# Nanobody interface with Chryseobacterium ketohydroxyglutarate aldolase

A phenylalanine on a loop between strands was the most distinctive residue of this site on ketohydroxyglutarate aldolase from Chryseobacterium. In the starting design, a 115-residue nanobody (VHH), framework and CDR side chains gathered around its ring. All structures and binding effects described here were computed, and none was measured.

Target sequence: MKSNIVLTINEMSIHKLDTIVDKLEELGMSVDNVFEFGVIIGTMESNDVGELKTIKEVDSFTVDAQISLPPSDENVQ

Starting nanobody: EVQLVESGGGLVQTGDSLRLSCAASGSTSIPLVMAWFRQAPGKQRELVARVNLDGGALYADFAKVRFTISRDTAKQTVYLQMSSLRPEDTAVYYCAVIAGLSLYWGQGTQVTVSS

Here is the predicted structure of the unmutated complex.
Amino acid sequence: MKSNIVLTINEMSIHKLDTIVDKLEELGMSVDNVFEFGVIIGTMESNDVGELKTIKEVDSFTVDAQISLPPSDENVQ
Amino acid sequence: EVQLVESGGGLVQTGDSLRLSCAASGSTSIPLVMAWFRQAPGKQRELVARVNLDGGALYADFAKVRFTISRDTAKQTVYLQMSSLRPEDTAVYYCAVIAGLSLYWGQGTQVTVSS
Repeated sequence: MKSNIVLTINEMSIHKLDTIVDKLEELGMSVDNVFEFGVIIGTMESNDVGELKTIKEVDSFTVDAQISLPPSDENVQ
Repeated sequence: EVQLVESGGGLVQTGDSLRLSCAASGSTSIPLVMAWFRQAPGKQRELVARVNLDGGALYADFAKVRFTISRDTAKQTVYLQMSSLRPEDTAVYYCAVIAGLSLYWGQGTQVTVSS
């Protein structure tokens, strides 16, 4: 199961976004957007999302892709 | 589609304060990140500050002491409190938000600081 992630990068690390993207990809994130004000959007396996806590450069992240997925008339099984 | 409406710009004197506001409407998602940028004539647009949903903020170096970003999530509004304004702060200030998985921009509000 994949999760959409919106994460922010702390101030001291904003100058090294390329390095941070490489780290995220190594952890299994498919990076969709990188914004130079320190926002990165991507997807990764839900079970792997906890790995984001190991990256000191990450200021915060929002897990639940459901912020952009409308509910359907069916449950995902 | 998200629409962003900036307000609060104007002509002020060096040392004055201004508070900019930007209200987001039309979004089906709560803005996750809200930000202010500025662009002075002949220069590239630059980040002033951004604020996360949890209130965590990042500031450009020039803004750290003199500017404060904040948000009111219930109103989907971001503010920029600018203090001790200088002529070099003269620029068009743009609101930007991340809502859902997209970045949206406002039309900008002019701030002019005279000596």

Residues were numbered sequentially along each chain, not by an antibody scheme. That phenylalanine was target Phe37, and the binder happened to have a Phe37 of its own. Each round mutated the best binder so far, called the reference, and was compared with it.

## CDR2 and CDR1 over the target's strands

Round 1 made p.Arg50Lys in CDR2, and predicted affinity fell. Binder Arg50 had rested against target Thr8 and Phe37, hydrogen-bonded to the backbone of Ile9, Phe37 and Gly38, and formed a salt bridge with Asp59. The lysine variant could not be placed reliably, so its contacts were unknown. Positive charge alone was apparently not enough, perhaps because lysine lacks the broad guanidinium group that lets arginine reach several acceptors at once.

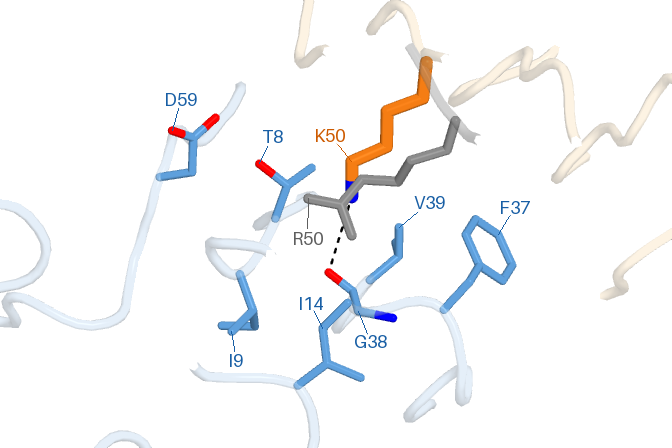
Close-up of p.Arg50Lys with target Thr8, Ile9, Phe37, Gly38 and Asp59, showing the old side chain in gray, the new one in orange and target residues in blue. In every panel, a dashed line is a polar contact in that particular model; some don't hold up in repeat predictions, and the text doesn't count them.

Round 2 combined p.Ser29Glu in CDR1 with p.Tyr59Lys in CDR2, a pair expected to hurt binding. Binder Ser29 had lacked a steady partner, whereas Glu29 lay against target Gln66. Binder position 59 only grazed target Glu11 before and after, and Arg50 lost its salt bridge to target Asp59. Neither mutation could be blamed separately, and both were dropped.

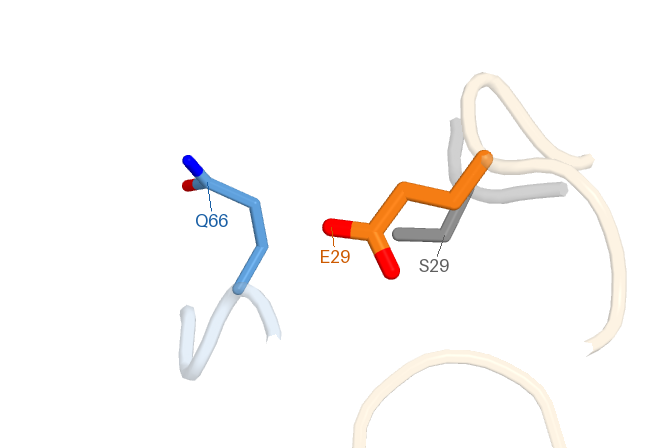
Close-up of p.Ser29Glu with target Gln66, the old binder laid onto the new pose.

With p.Val33Asn in CDR1, round 3 sent predicted affinity sharply down. Binder Val33 had packed against target Val39, and the variant gave no dependable pose. Asparagine is similar in size but polar, so it probably put an amide with no hydrogen-bond partner on a hydrophobic patch.

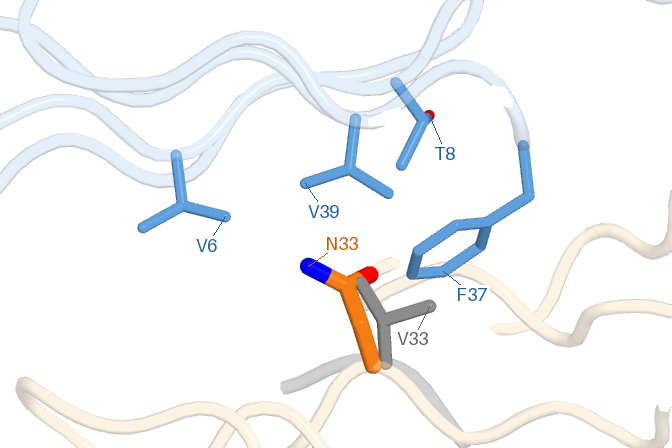
Close-up of p.Val33Asn with target Val6, Thr8, Phe37 and Val39, the variant laid onto the earlier design's pose.

Round 4 tried p.Leu32Tyr, next door in CDR1, and predicted affinity stayed about level. Like leucine, the tyrosine touched target Val6 and Thr62. It added packing against Phe61 and hydrogen bonds to Ser60 and the Phe61 backbone. Meanwhile binder Arg50 lost its bond to the target Gly38 backbone and its salt bridge with Asp59. Gains and losses may have cancelled, and the starting design remained the reference.

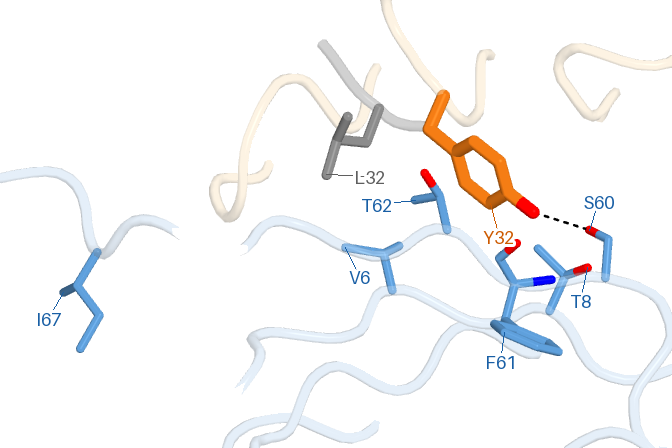
Close-up of p.Leu32Tyr with target Val6, Ser60, Phe61 and Thr62.

In round 5, p.Arg50Tyr lowered predicted affinity. No trustworthy model of the complex emerged. A tyrosine could in principle pack against target Thr8 and Phe37, but it has no positive charge and seemed unlikely to reproduce arginine's hydrogen bonds to the backbone.

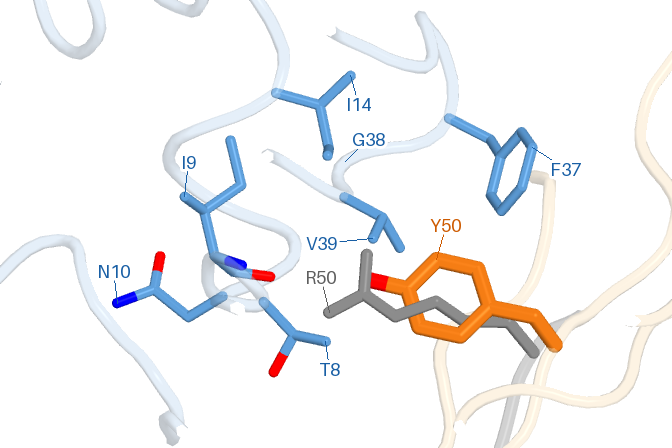
Close-up of p.Arg50Tyr with target Thr8, Ile9, Phe37 and Gly38.

The CDR2 mutation of round 6, p.Asn52Tyr, was expected to hurt. Binder Asn52 had sat against target Thr8 and hydrogen-bonded to Thr8, Asp59 and Ser60. The variant's placement was uncertain, but a bulky ring was plausibly a poor match for a polar cluster that had accommodated a short amide.

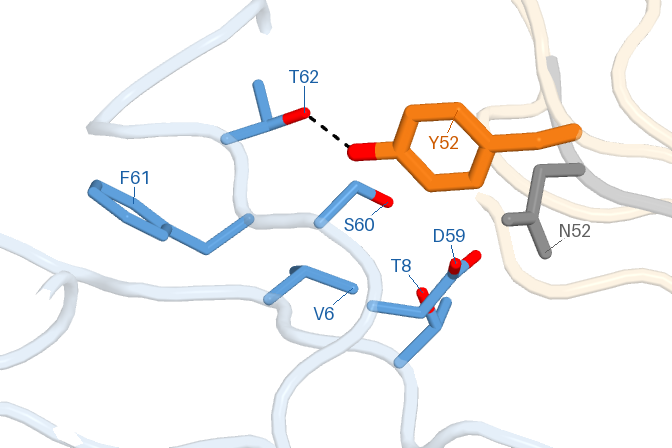
Close-up of p.Asn52Tyr with target Thr8, Asp59, Ser60 and Thr62.

## The hydrophobic face of CDR3 and the polar surroundings of CDR2

Round 7 introduced p.Ile98Trp in CDR3, and predicted affinity dropped. Binder Ile98 had nestled among target Phe35, Phe37 and Val39. With no reliable pose for the variant, the cause could only be inferred: tryptophan, though hydrophobic, was probably too large for that space.

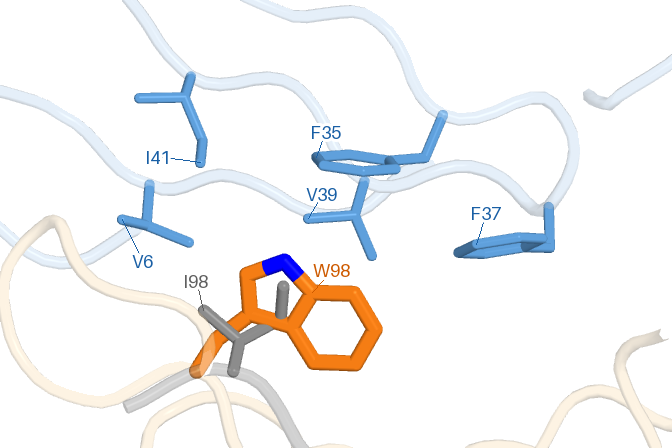
Close-up of p.Ile98Trp with target Phe35, Phe37 and Val39.

After p.Leu58Lys in CDR2, round 8 showed a fall in predicted affinity. Binder Leu58 had leaned on target Glu11 and Ile14, and the variant's binding mode was unresolved. Lysine can pair with glutamate, but any such benefit may have been outweighed by losing leucine's nonpolar packing.

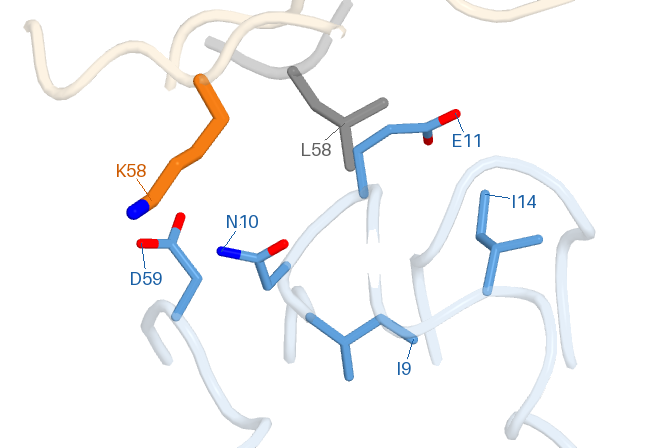
Close-up of p.Leu58Lys with target Glu11 and Ile14.

Round 9 made p.Leu101Phe in CDR3, which was expected to hurt binding. Binder Leu101 had packed against target Asn4 and Ile41. The variant could not be positioned with confidence, and its rigid, flat ring may have fitted that surface less well than a branched chain.

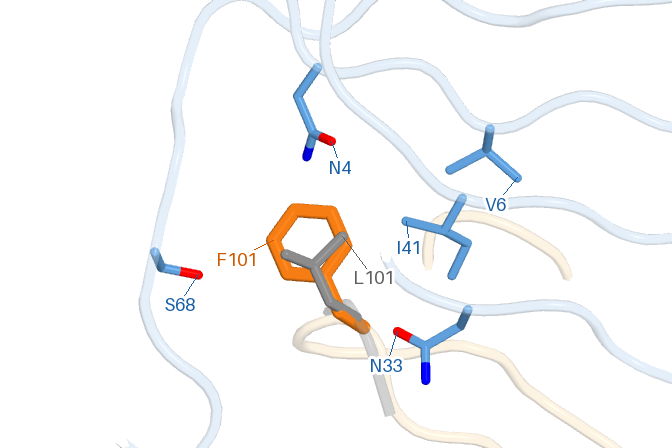
Close-up of p.Leu101Phe with target Asn4, Val6, Asn33 and Ile41.

Round 10 tested p.Arg50Asp, and predicted affinity fell steeply. There was no credible pose to inspect. Aspartate cannot donate arginine's hydrogen bonds, and it would bring negative charge toward target Asp59 and the backbone carbonyls. That reversal could explain why it fared worse than lysine or tyrosine.

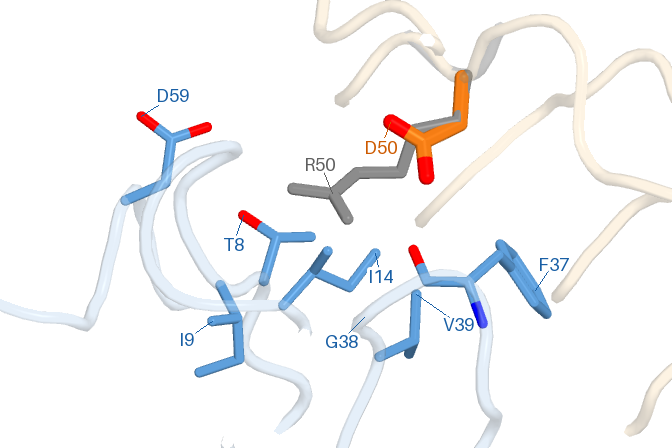
Close-up of p.Arg50Asp with target Thr8, Ile9, Phe37, Gly38 and Asp59, the variant laid onto the earlier design's pose.

In round 11, p.Asn52Val reduced predicted affinity. This variant's contacts could not be established either. Valine is compact, but its side chain cannot hydrogen-bond to target Thr8, Asp59 or Ser60. Together with the tyrosine result, this suggested that binder position 52 needed both modest size and polarity.

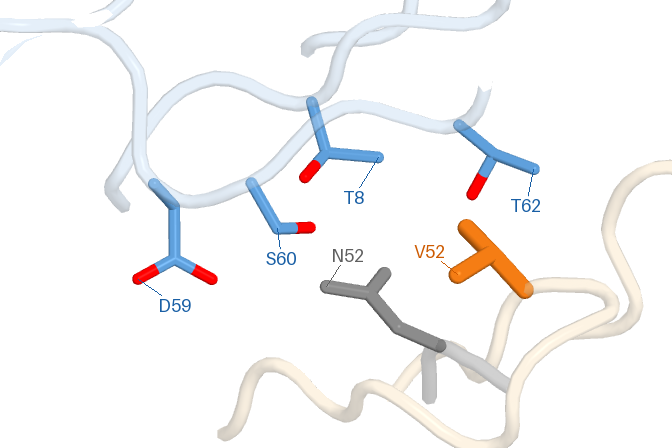
Close-up of p.Asn52Val with target Thr8, Asp59, Ser60 and Thr62.

Round 12 brought p.Leu101Val, and predicted affinity declined. Valine still reached target Asn4 and Ile41, so the contacts did not explain the result. Since larger and smaller side chains had both done worse, leucine's length and shape probably suited the spot. The reference was still the starting design.

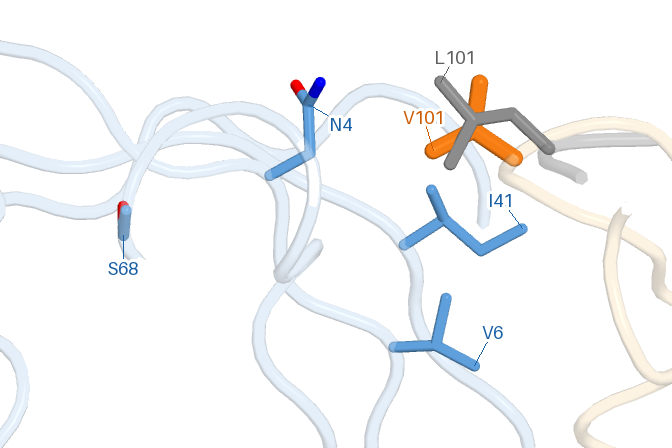
Close-up of p.Leu101Val with target Asn4, Val6 and Ile41.

## CDR1, CDR3 and the edges of the site

Round 13 made p.Leu32Ile in CDR1, and predicted affinity rose. Isoleucine kept the contacts with target Val6 and Thr62. Elsewhere, binder Ile98 gained packing against target Val6, while Arg50 lost its bond to the target Gly38 backbone. Branching closer to the main chain may have let the hydrophobic side chains settle together more closely. This variant became the reference.

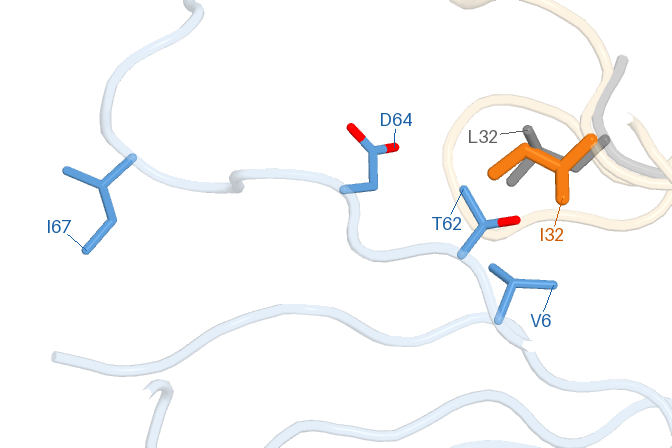
Close-up of p.Leu32Ile with target Val6, Thr62, Asp64 and Ile67.

Round 14 added p.Gly100Asp and p.Ser102Gln in CDR3, which together were expected to help. Binder position 100 had no stable target contact before or after. Ser102 had none either, and Gln102 merely brushed target Ile41. Binder Leu58 lost its packing against target Ile14. These contacts did not account for the gain, and neither mutation could be credited alone. Both were carried forward with Ile32.

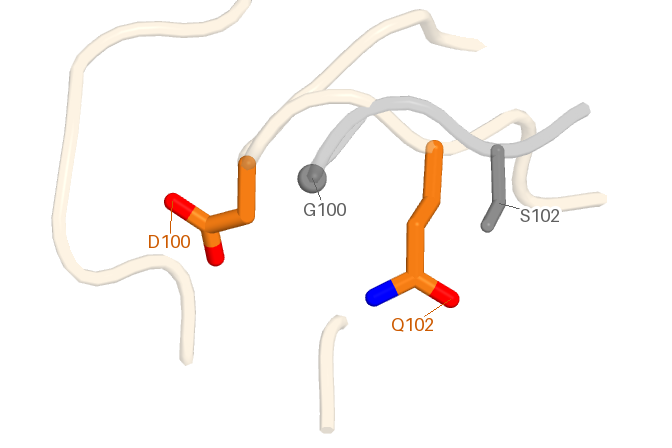
Close-up of p.Gly100Asp and p.Ser102Gln, with no target residue near enough to be drawn.

With p.Leu103Ala in CDR3, round 15 produced a large fall in predicted affinity. Binder Leu103 had spanned target Phe35 and Phe37, whereas alanine reached only Phe35. Binder Ile32 also parted from target Thr62 and Ile98 from Val6, and Asn52 lost its hydrogen bond to target Asp59.

Other contacts appeared: binder Ala35 met target Phe37, and binder Phe37 and Arg45 engaged target Glu36 through packing and a salt bridge, respectively. Removing the leucine's bulk seemed to have shifted the nanobody into a poorer fit, and the mutation was not kept.

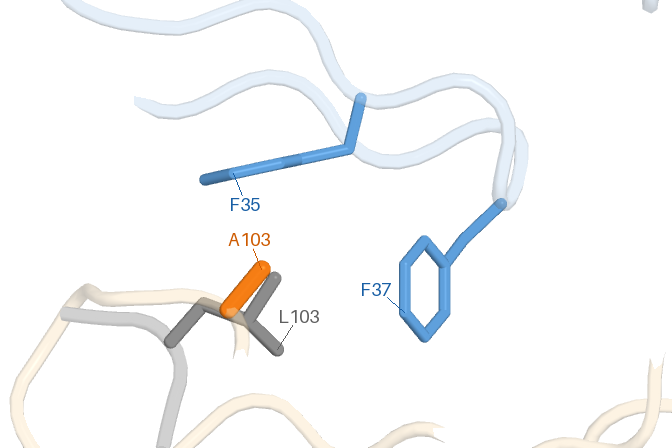
Close-up of p.Leu103Ala with target Phe35 and Phe37.

Round 16 introduced p.Ser29Tyr in CDR1, which raised predicted affinity. In the reference, binder Ser29 had only skimmed target Asp64, while Tyr29 lay against Gln66 and Ile67. Binder Thr28 and Ile30 gained backbone-to-backbone hydrogen bonds with target Leu69 and Ile67, respectively, and Ile30 also packed against Ile67.

The ring may have steadied this target loop so that the main chains could pair. Glutamate at this position had reached only target Gln66 in round 2, although it came with a second mutation and on an earlier reference. The tyrosine was kept.

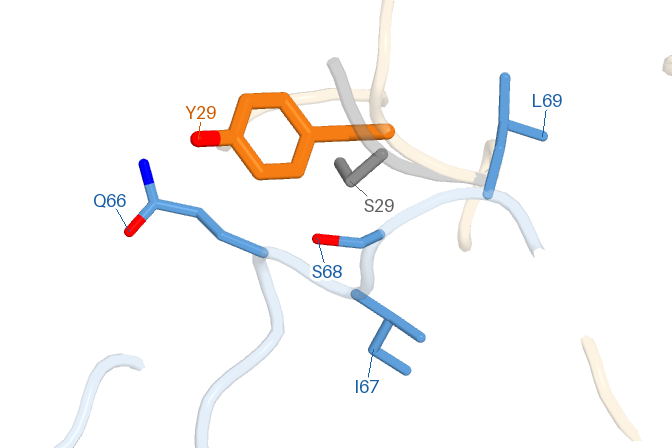
Close-up of p.Ser29Tyr with target Gln66, Ile67, Ser68 and Leu69, the old binder laid onto the new pose.

## The interface as a whole

The best design carried p.Ser29Tyr, p.Leu32Ile, p.Gly100Asp and p.Ser102Gln. Its predicted affinity was far above that of the start, and its interface was modelled with confidence. In this model binder Asp100 hydrogen-bonded to target Gln66, a contact absent when the mutation was first made.

Final nanobody: EVQLVESGGGLVQTGDSLRLSCAASGSTYIPIVMAWFRQAPGKQRELVARVNLDGGALYADFAKVRFTISRDTAKQTVYLQMSSLRPEDTAVYYCAVIADLQLYWGQGTQVTVSS

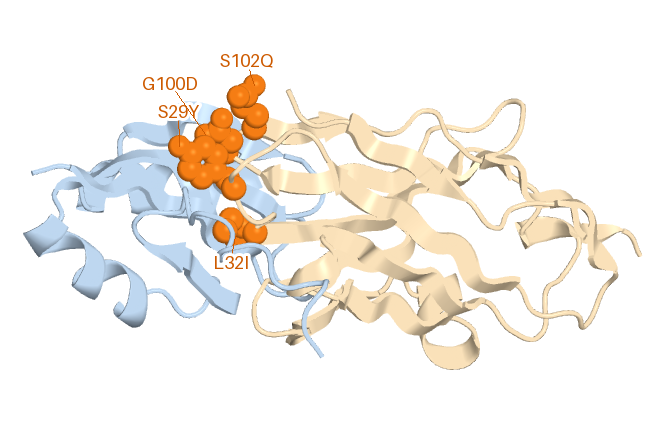
The whole final complex, with the target in pale blue, the binder in pale orange and side chains that differ from the start as orange spheres.

The predictions favored a binder that covered target Val6, Phe35, Phe37, Val39 and Ile41 with branched aliphatic side chains: Ile32, Val33, Ile98, Leu101 and Leu103. Beside that patch they favored binder Arg50, which donated hydrogen bonds to the target backbone, and the short, polar Asn52 near target Asp59 and Ser60. At the edges they preferred binder Leu58 by target Glu11, and Tyr29 against the target loop from Gln66 to Leu69. Binder Asp100 and Gln102 were favored as a pair.

The binder changes to avoid, by the same predictions, were replacing Arg50 even with lysine, putting a bulky or nonpolar residue at 52, placing lysine at 58, enlarging 98 and resizing 101. The heaviest expected costs came from a polar side chain at 33, a negative charge at 50 and a side chain at 103 too short to reach both target phenylalanines.